# Reshaping a minibinder against a bacterial pyrophosphokinase

A proline in a surface loop marked the site we will look at, just where the target's chain passed from a helix into a strand. That target was bacterial 2-amino-4-hydroxy-6-hydroxymethyldihydropteridine pyrophosphokinase, an enzyme of folate synthesis.

Here is its sequence: MNTWIGLGSNLGNSRSLIVSALAELGIHPGIRVVRCSAMYRTSPWGVSEQPDFLNAVAELETTLSAQDTLTVLLKAESALGRTRKERRWGPRNIDIDLLLYGSEIYVLPELRVPHPRMHRRRFVLIPLAELEPDLVIPGRGTVAGCLRRLDRESSRDKHDVIEKLGP

And here is the starting minibinder, of 83 residues: SEEEKDRRAMERIERLVRENRLTEEEVRELEEDMAEAKEEYKRIEEQFSDEESLRIIRAGMRKRLLVAGRQAVERAREKRRRQ

This is the structural model for those sequences.
Amino acid sequence: MNTWIGLGSNLGNSRSLIVSALAELGIHPGIRVVRCSAMYRTSPWGVSEQPDFLNAVAELETTLSAQDTLTVLLKAESALGRTRKERRWGPRNIDIDLLLYGSEIYVLPELRVPHPRMHRRRFVLIPLAELEPDLVIPGRGTVAGCLRRLDRESSRDKHDVIEKLGP
Amino acid sequence: SEEEKDRRAMERIERLVRENRLTEEEVRELEEDMAEAKEEYKRIEEQFSDEESLRIIRAGMRKRLLVAGRQAVERAREKRRRQ
């Protein structure tokens, strides 16, 4: 089953945390990391006073159910969120979101696929468009279409600045 | 060194094979699984150019190979239990 995930981190070692998430997910024998987008830096309204977010998306191949895939994502998130006992580097924080599970739709308390907000999030849609602009979000249209709609509706005063980073 | 860590991971897998007396067929299956895992991590590795990212991915690969070894042992034990 083709599956898409979002990865995000807002700490100073954010690149390393996102790469660690990819490496961790590949450990599970039912999951293969097919490809990952570039890293994208998000600055709230372009203001540099707050920590920047790094975001990426990845395509996975999974032999697991949607629920079991989500369980693996949550375990990886937890493992990488744990601070080492040494604590000399401060807390580490990584978010891993299940975006799509093939073309399937789940509306359950602990399993919502497509991710309910992905179609309104540039930090998800822009990396997805890098990899697969014609990817269909069930009930919402293509990734490229969702981005076009946001561009027409956006208040430039209120949207984040998103910068693609090098490899 | 990364090379020494690779060597130690392979030594642990070899120990699993010997201690659990995997058959030639079971070893061949394990070797195939490990080769596939190496190719998967090589593709991930190719998307990054910085030394830190490459080190992280290589460590992940070692862990994935150990999982393959443990699964091979578990499959062998399960097969014997059903007989």

The proline, target P29, met R64, V67 and Q71 on the binder's third helix, which also ran along the target helix from S16 to I27. The binder's second helix reached the target strand from R32 to C36, and the loop between these helices placed F48 against target V19, L22 and M39.

Every structure and effect here came from computer prediction, not measurement. Each candidate was built from, and compared with, the best so far, which I will call the working design.

## E2Q

Variant E2Q was predicted to be affinity-enhancing. This position in the binder's first helix had no steady target contact as either glutamate or glutamine, so the contacts did not explain the gain. The candidate became the working design.

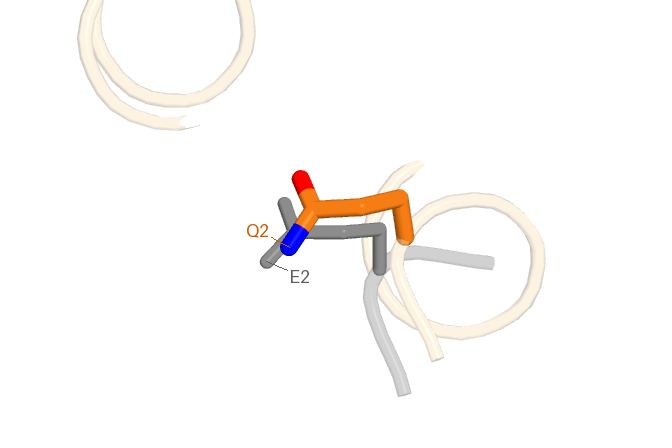
E2Q is shown with the old side chain gray and the new one orange; target residues, blue elsewhere, are too distant to draw. Dashes in these pictures mark polar contacts in a single prediction; some don't hold up in repeat predictions, and the text doesn't count them.

## Q47M

Bearing Q47M in its second helix, the binder was predicted to bind far less strongly. Glutamine had hydrogen-bonded to the backbone of target C36. Methionine lay against target R35 and C36 but lacked the amide for that bond, which probably mattered more than the added packing. Glutamine stayed.

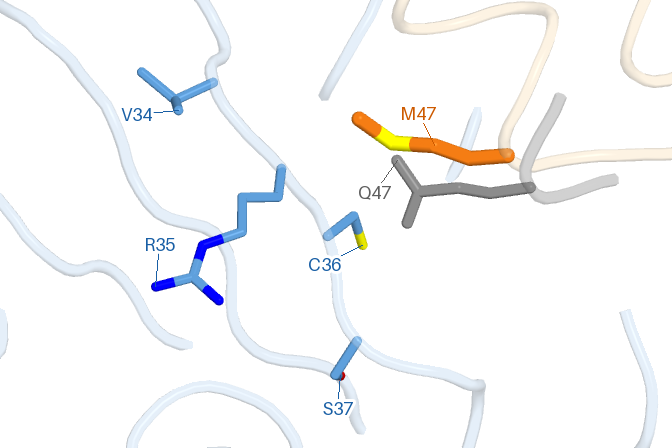
Q47M is shown with target V34, R35, C36 and S37.

## F48Y and E52Q

In silico, F48Y in the loop and E52Q in the third helix together lowered affinity sharply. Tyrosine still touched target V19 and M39 but lost L22, while Q52 kept the hydrogen bond to target S16. Binder Q47 also lost its bond to target C36. Perhaps the added hydroxyl disturbed the local fit, but neither replacement was isolated. Both were dropped.

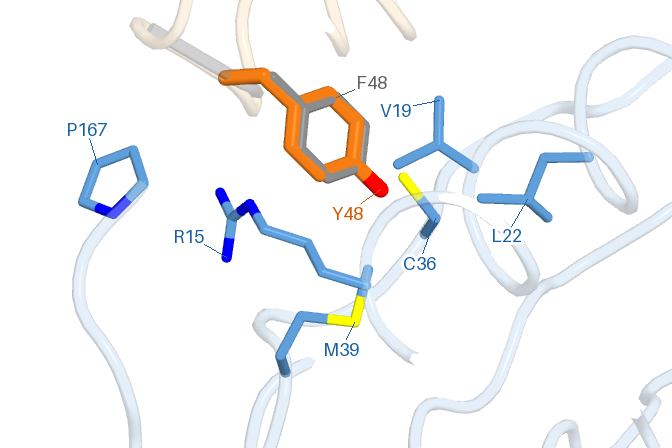
F48Y is shown among target residues including V19, L22, C36 and M39.

## V67Q and Q71R

V67Q and Q71R, on the third helix's binding face, strongly disfavored binding in the model. Position 67 left target P29 to touch I27 and hydrogen-bond to its backbone, while R71 stayed against the proline. Binder Y41 lost its bond to the backbone of target G26. Making the proline's surroundings more polar may have been costly, and the pair was set aside.

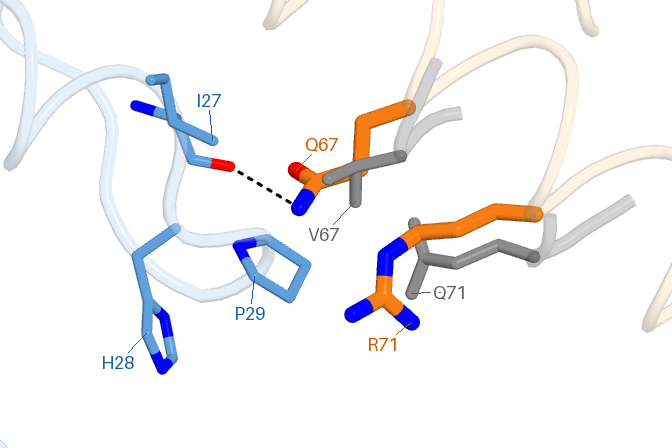
V67Q and Q71R are shown beside target I27, H28 and P29.

## I44L and I57L

The candidate combining I44L in the second helix with I57L in the third was computed to be affinity-enhancing. L44 still met target V33, and L57 reached target A23 as well as V19. Binder Y41 no longer rested on A23, and E52 lost its bond to target S16. Leucine, branching farther from the backbone, may have fitted this nonpolar surface better at either position. Both replacements were carried forward.

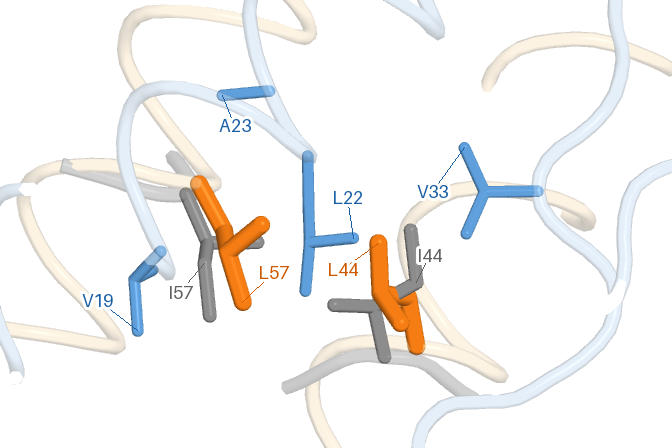
I44L and I57L are shown with target V19, L22, A23 and V33.

## L44F and F48Y

With L44F and F48Y, the binder was expected to bind much less strongly. The larger side chains kept the same target partners, V33 and V19 respectively. Binder E52 regained its bond to target S16, but Y41 lost contacts with target G26 and I27, and Q47 with R35. Extra bulk may have pushed the second helix out of place. Neither replacement was kept.

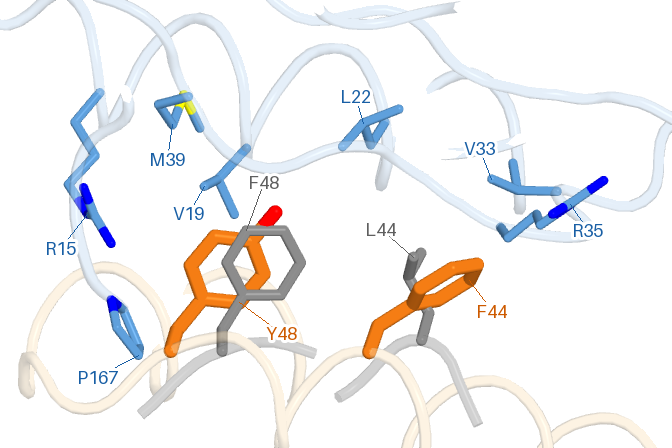
L44F and F48Y are shown among target residues including V19, L22, V33 and M39.

## Y41I

By computation, Y41I in the second helix left affinity about the same. Tyrosine had touched target G26 and hydrogen-bonded to the backbone of A23, G26 and I27, whereas isoleucine made no steady contact. Binder L57 also lost target A23. Either these contacts were worth little, or a new salt bridge from binder E40 to target R32 compensated. The working design kept tyrosine.

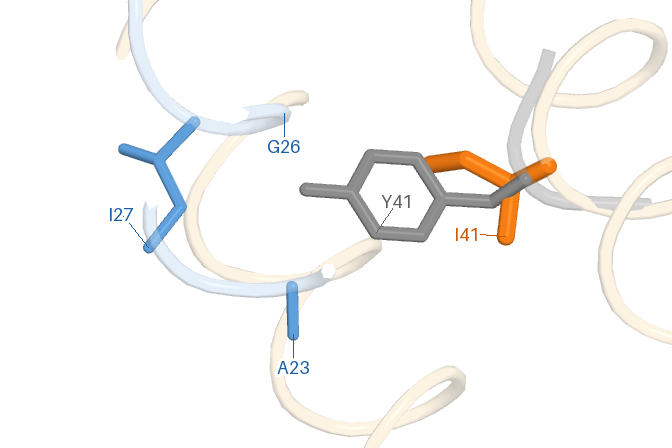
Y41I is shown with target A23, G26 and I27.

## K63R

K63R, within the third helix's binding region, had a roughly neutral predicted influence on binding. Arginine preserved the contact with target I27 and added a salt bridge to E24. Surface ion pairs compete with water, which may be why this one brought no clear gain. Lysine stayed.

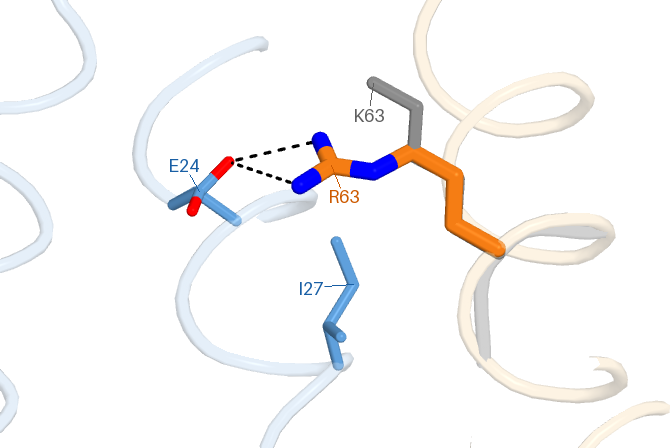
K63R is shown beside target E24 and I27.

## R64L

Variant R64L was predicted to be strongly affinity-lowering. Arginine had spanned target I27 and P29, but the shorter leucine reached only I27. Binder E40 gained a bond to the backbone of target V33, while Y41 lost contacts with target G26 and I27, and Q47 with R35. Arginine's reach may have helped seat the whole binder, and it was retained.

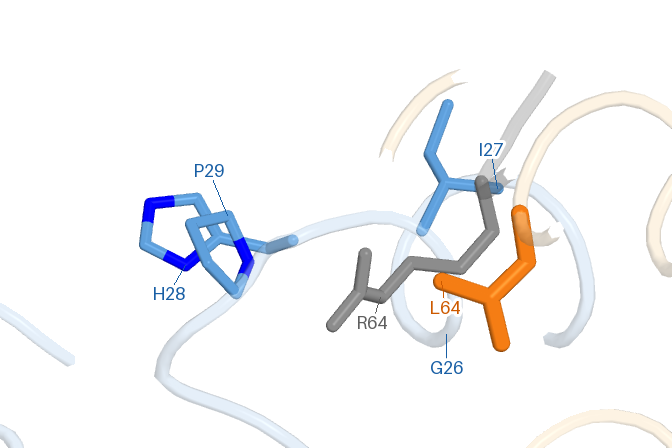
R64L is shown with target G26, I27, H28 and P29.

## E40R and Q47F

Carrying E40R and Q47F in its second helix, the binder bound less strongly in the model. R40 put a positive charge beside target R32. F47 touched target R35 and C36 without the backbone hydrogen bond. Binder F48 gained target C36, and R64 lost P29. Repulsion and the missing bond were both plausible costs, and the candidate was dropped.

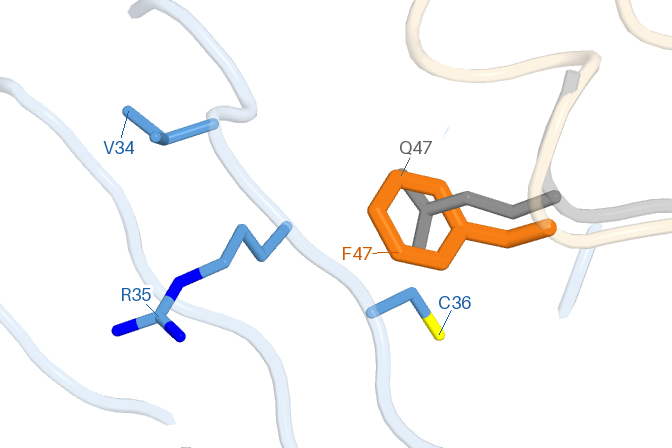
Q47F is shown with target V34, R35 and C36.

## S53M

In silico, S53M, early in the third helix, greatly lowered affinity. Serine had touched only target V19, and methionine added R15 and S16. Binder R64 gained a bond to the backbone of target G26, but Y41 lost contacts with target G26 and I27, and L57 with A23. The longer side chain may have acted as a wedge. Serine stayed.

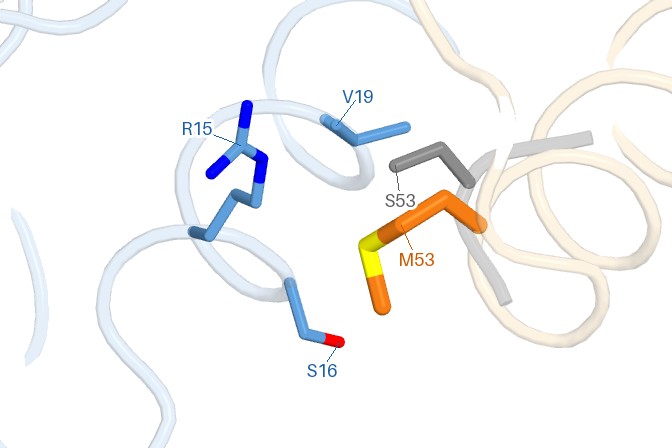
S53M is shown beside target R15, S16 and V19.

## E40Y

E40Y, within the binding region, was predicted to disfavor binding. Glutamate had rested against target R32; tyrosine also covered G26 and V33 and hydrogen-bonded to the V33 backbone. Binder D50 gained a salt bridge to target R15, while Q47 lost R35. These mostly richer contacts did not explain the decline, and the replacement was discarded.

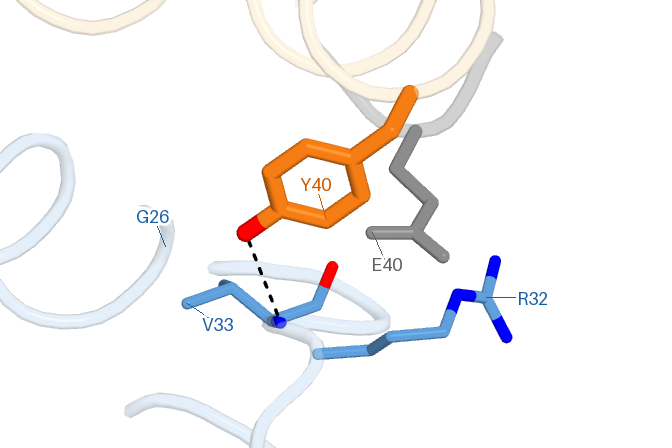
E40Y is shown with target G26, R32 and V33.

## E52K

Variant E52K was computed to be roughly affinity-preserving. Glutamate had only grazed target S16, whereas lysine lay against it and formed a hydrogen bond. The sign of the charge seemed to matter little here, and the working design was unchanged.

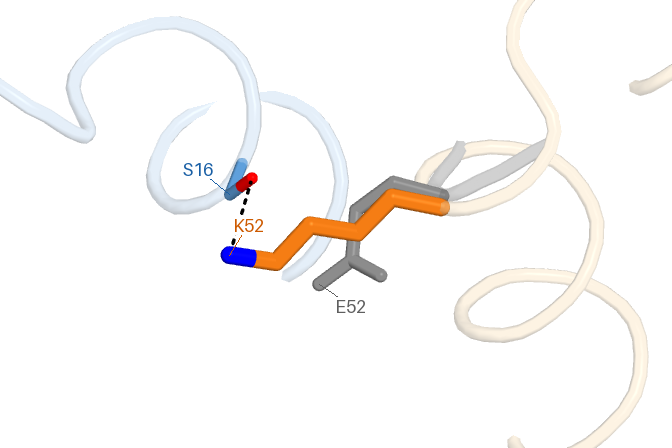
E52K is shown beside target S16.

## E40M

Bearing E40M, the binder was predicted to bind more strongly. Methionine kept target R32 and added G26 and V33. Binder Y41 settled back onto target A23, while Q47 lost R35. Tyrosine at position 40 had reached the same residues, so the advantage may have come from a flexible, nonpolar chain fitting where a rigid ring fitted poorly. E40M joined the working design.

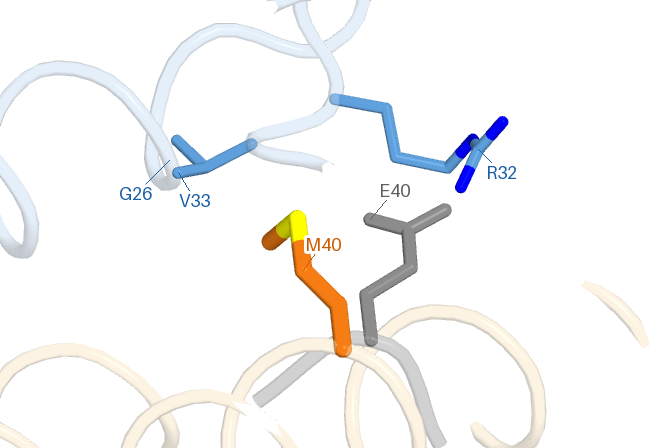
E40M is shown with target G26, R32 and V33.

## Q47F and E52Q

In the calculation, Q47F with E52Q lowered affinity steeply. F47 spread over target V34, R35 and C36 but gave up the backbone bond, and Q52 left target S16 to brush R15. The binder shifted: M40 traded target R32 and V33 for I27, L44 gained L22 and A23, and Y41 lost its bond to A23. Losing hydrogen bonds may have let it slide. The pair was rejected.

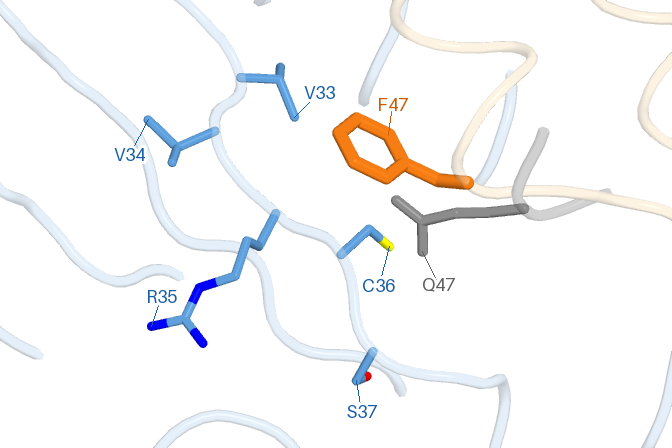
Q47F is shown along target residues V33 to S37.

## S49P and L57I

S49P in the binding loop, together with the reversion L57I, had little predicted influence on binding. Proline lost serine's hydrogen bond to the backbone of target P167, and I57 kept target V19 but lost A23. Other changes may have compensated: binder L44 moved from target V33 to L22, Q47 bonded to the backbone of target S37, and F48 gained C36. Neither replacement was adopted.

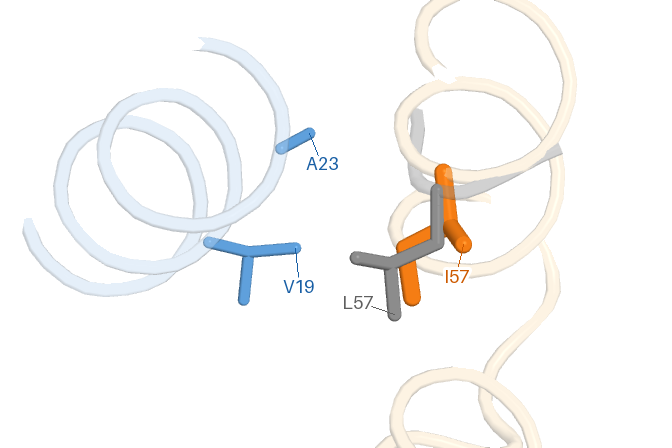
L57I is shown beside target V19 and A23.

## Q47L and E52M

The candidate with Q47L and E52M was modelled as strongly affinity-lowering. L47 lay against target V33, V34 and R35, and M52 against R15, at the expense of the hydrogen bonds to C36 and S16. The binder shifted again, with M40 moving toward target I27 and L44 reaching L22 and A23. Nonpolar contact apparently could not hold the same alignment, and the pair was dropped.

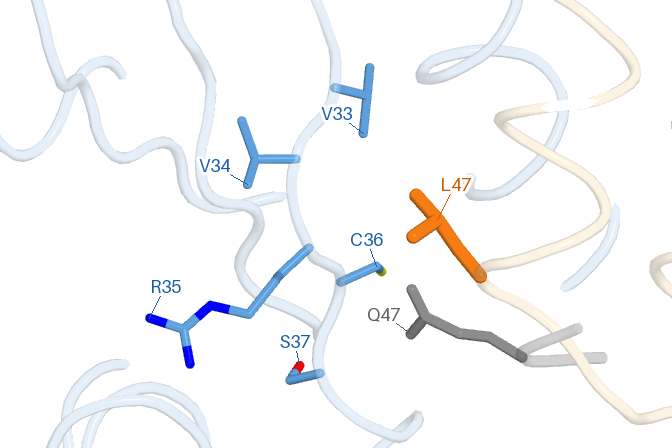
Q47L is shown along target residues V33 to S37.

## Y41W and Q71M

With Y41W and Q71M, the binder was expected to bind with about unchanged strength. Tryptophan covered target A23, G26 and I27 without tyrosine's backbone bonds, and M71 remained against target P29. Binder M40 lost target G26, and L57 lost A23. Both replaced positions seemed tolerant, but the working design stood.

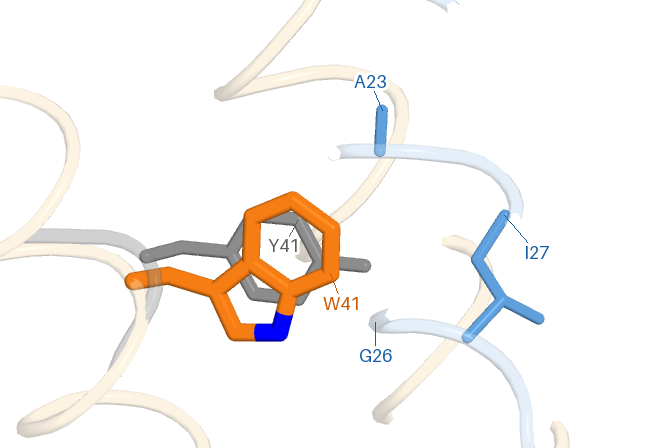
Y41W is shown with target A23, G26 and I27.

## E2Q, E40M, I44L and I57L together

The best design overall carried these four replacements. It was predicted to bind far better than the start, with a confidently modelled interface.

Here is its sequence: SQEEKDRRAMERIERLVRENRLTEEEVRELEEDMAEAKEMYKRLEEQFSDEESLRILRAGMRKRLLVAGRQAVERAREKRRRQ

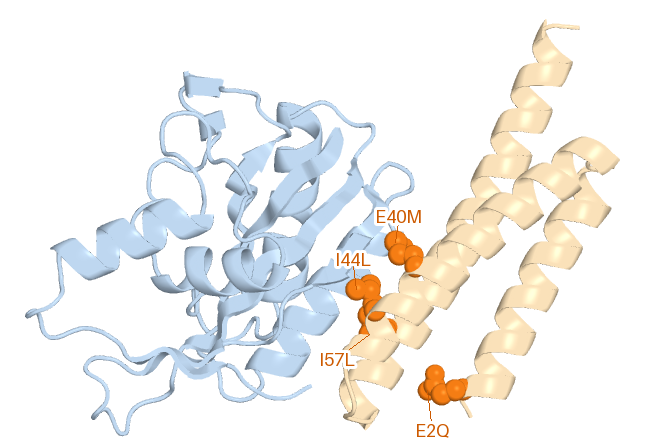
The whole final complex is shown with the target pale blue, the binder pale orange and the changed side chains as orange spheres.

So what did this target want? Along its strand, the predictions favored binder Q47, hydrogen-bonded to the backbone of target C36; every candidate that replaced it fared worse. They also favored flexible, nonpolar methionine at binder position 40, and leucines at 44 and 57, judged as a pair, against target V33, V19 and A23.

Around target V19, they favored keeping binder F48 and the small S53. At target P29, they favored the long R64 and, less certainly, the nonpolar V67. Binder positions 41, 49, 52, 63 and 71 tolerated some change, and the benefit of Q2 remained unexplained.

The predictions argued against hydrophobic replacements at binder position 47, bulk at 53, leucine at 64 and tyrosine at 40. From paired replacements only, they also discouraged F44, Y48, R40, and Q67 with R71. Added contacts were no guarantee of stronger predicted binding, which seemed to depend more on side chains that fitted without disturbing the backbone hydrogen bond or their neighbours.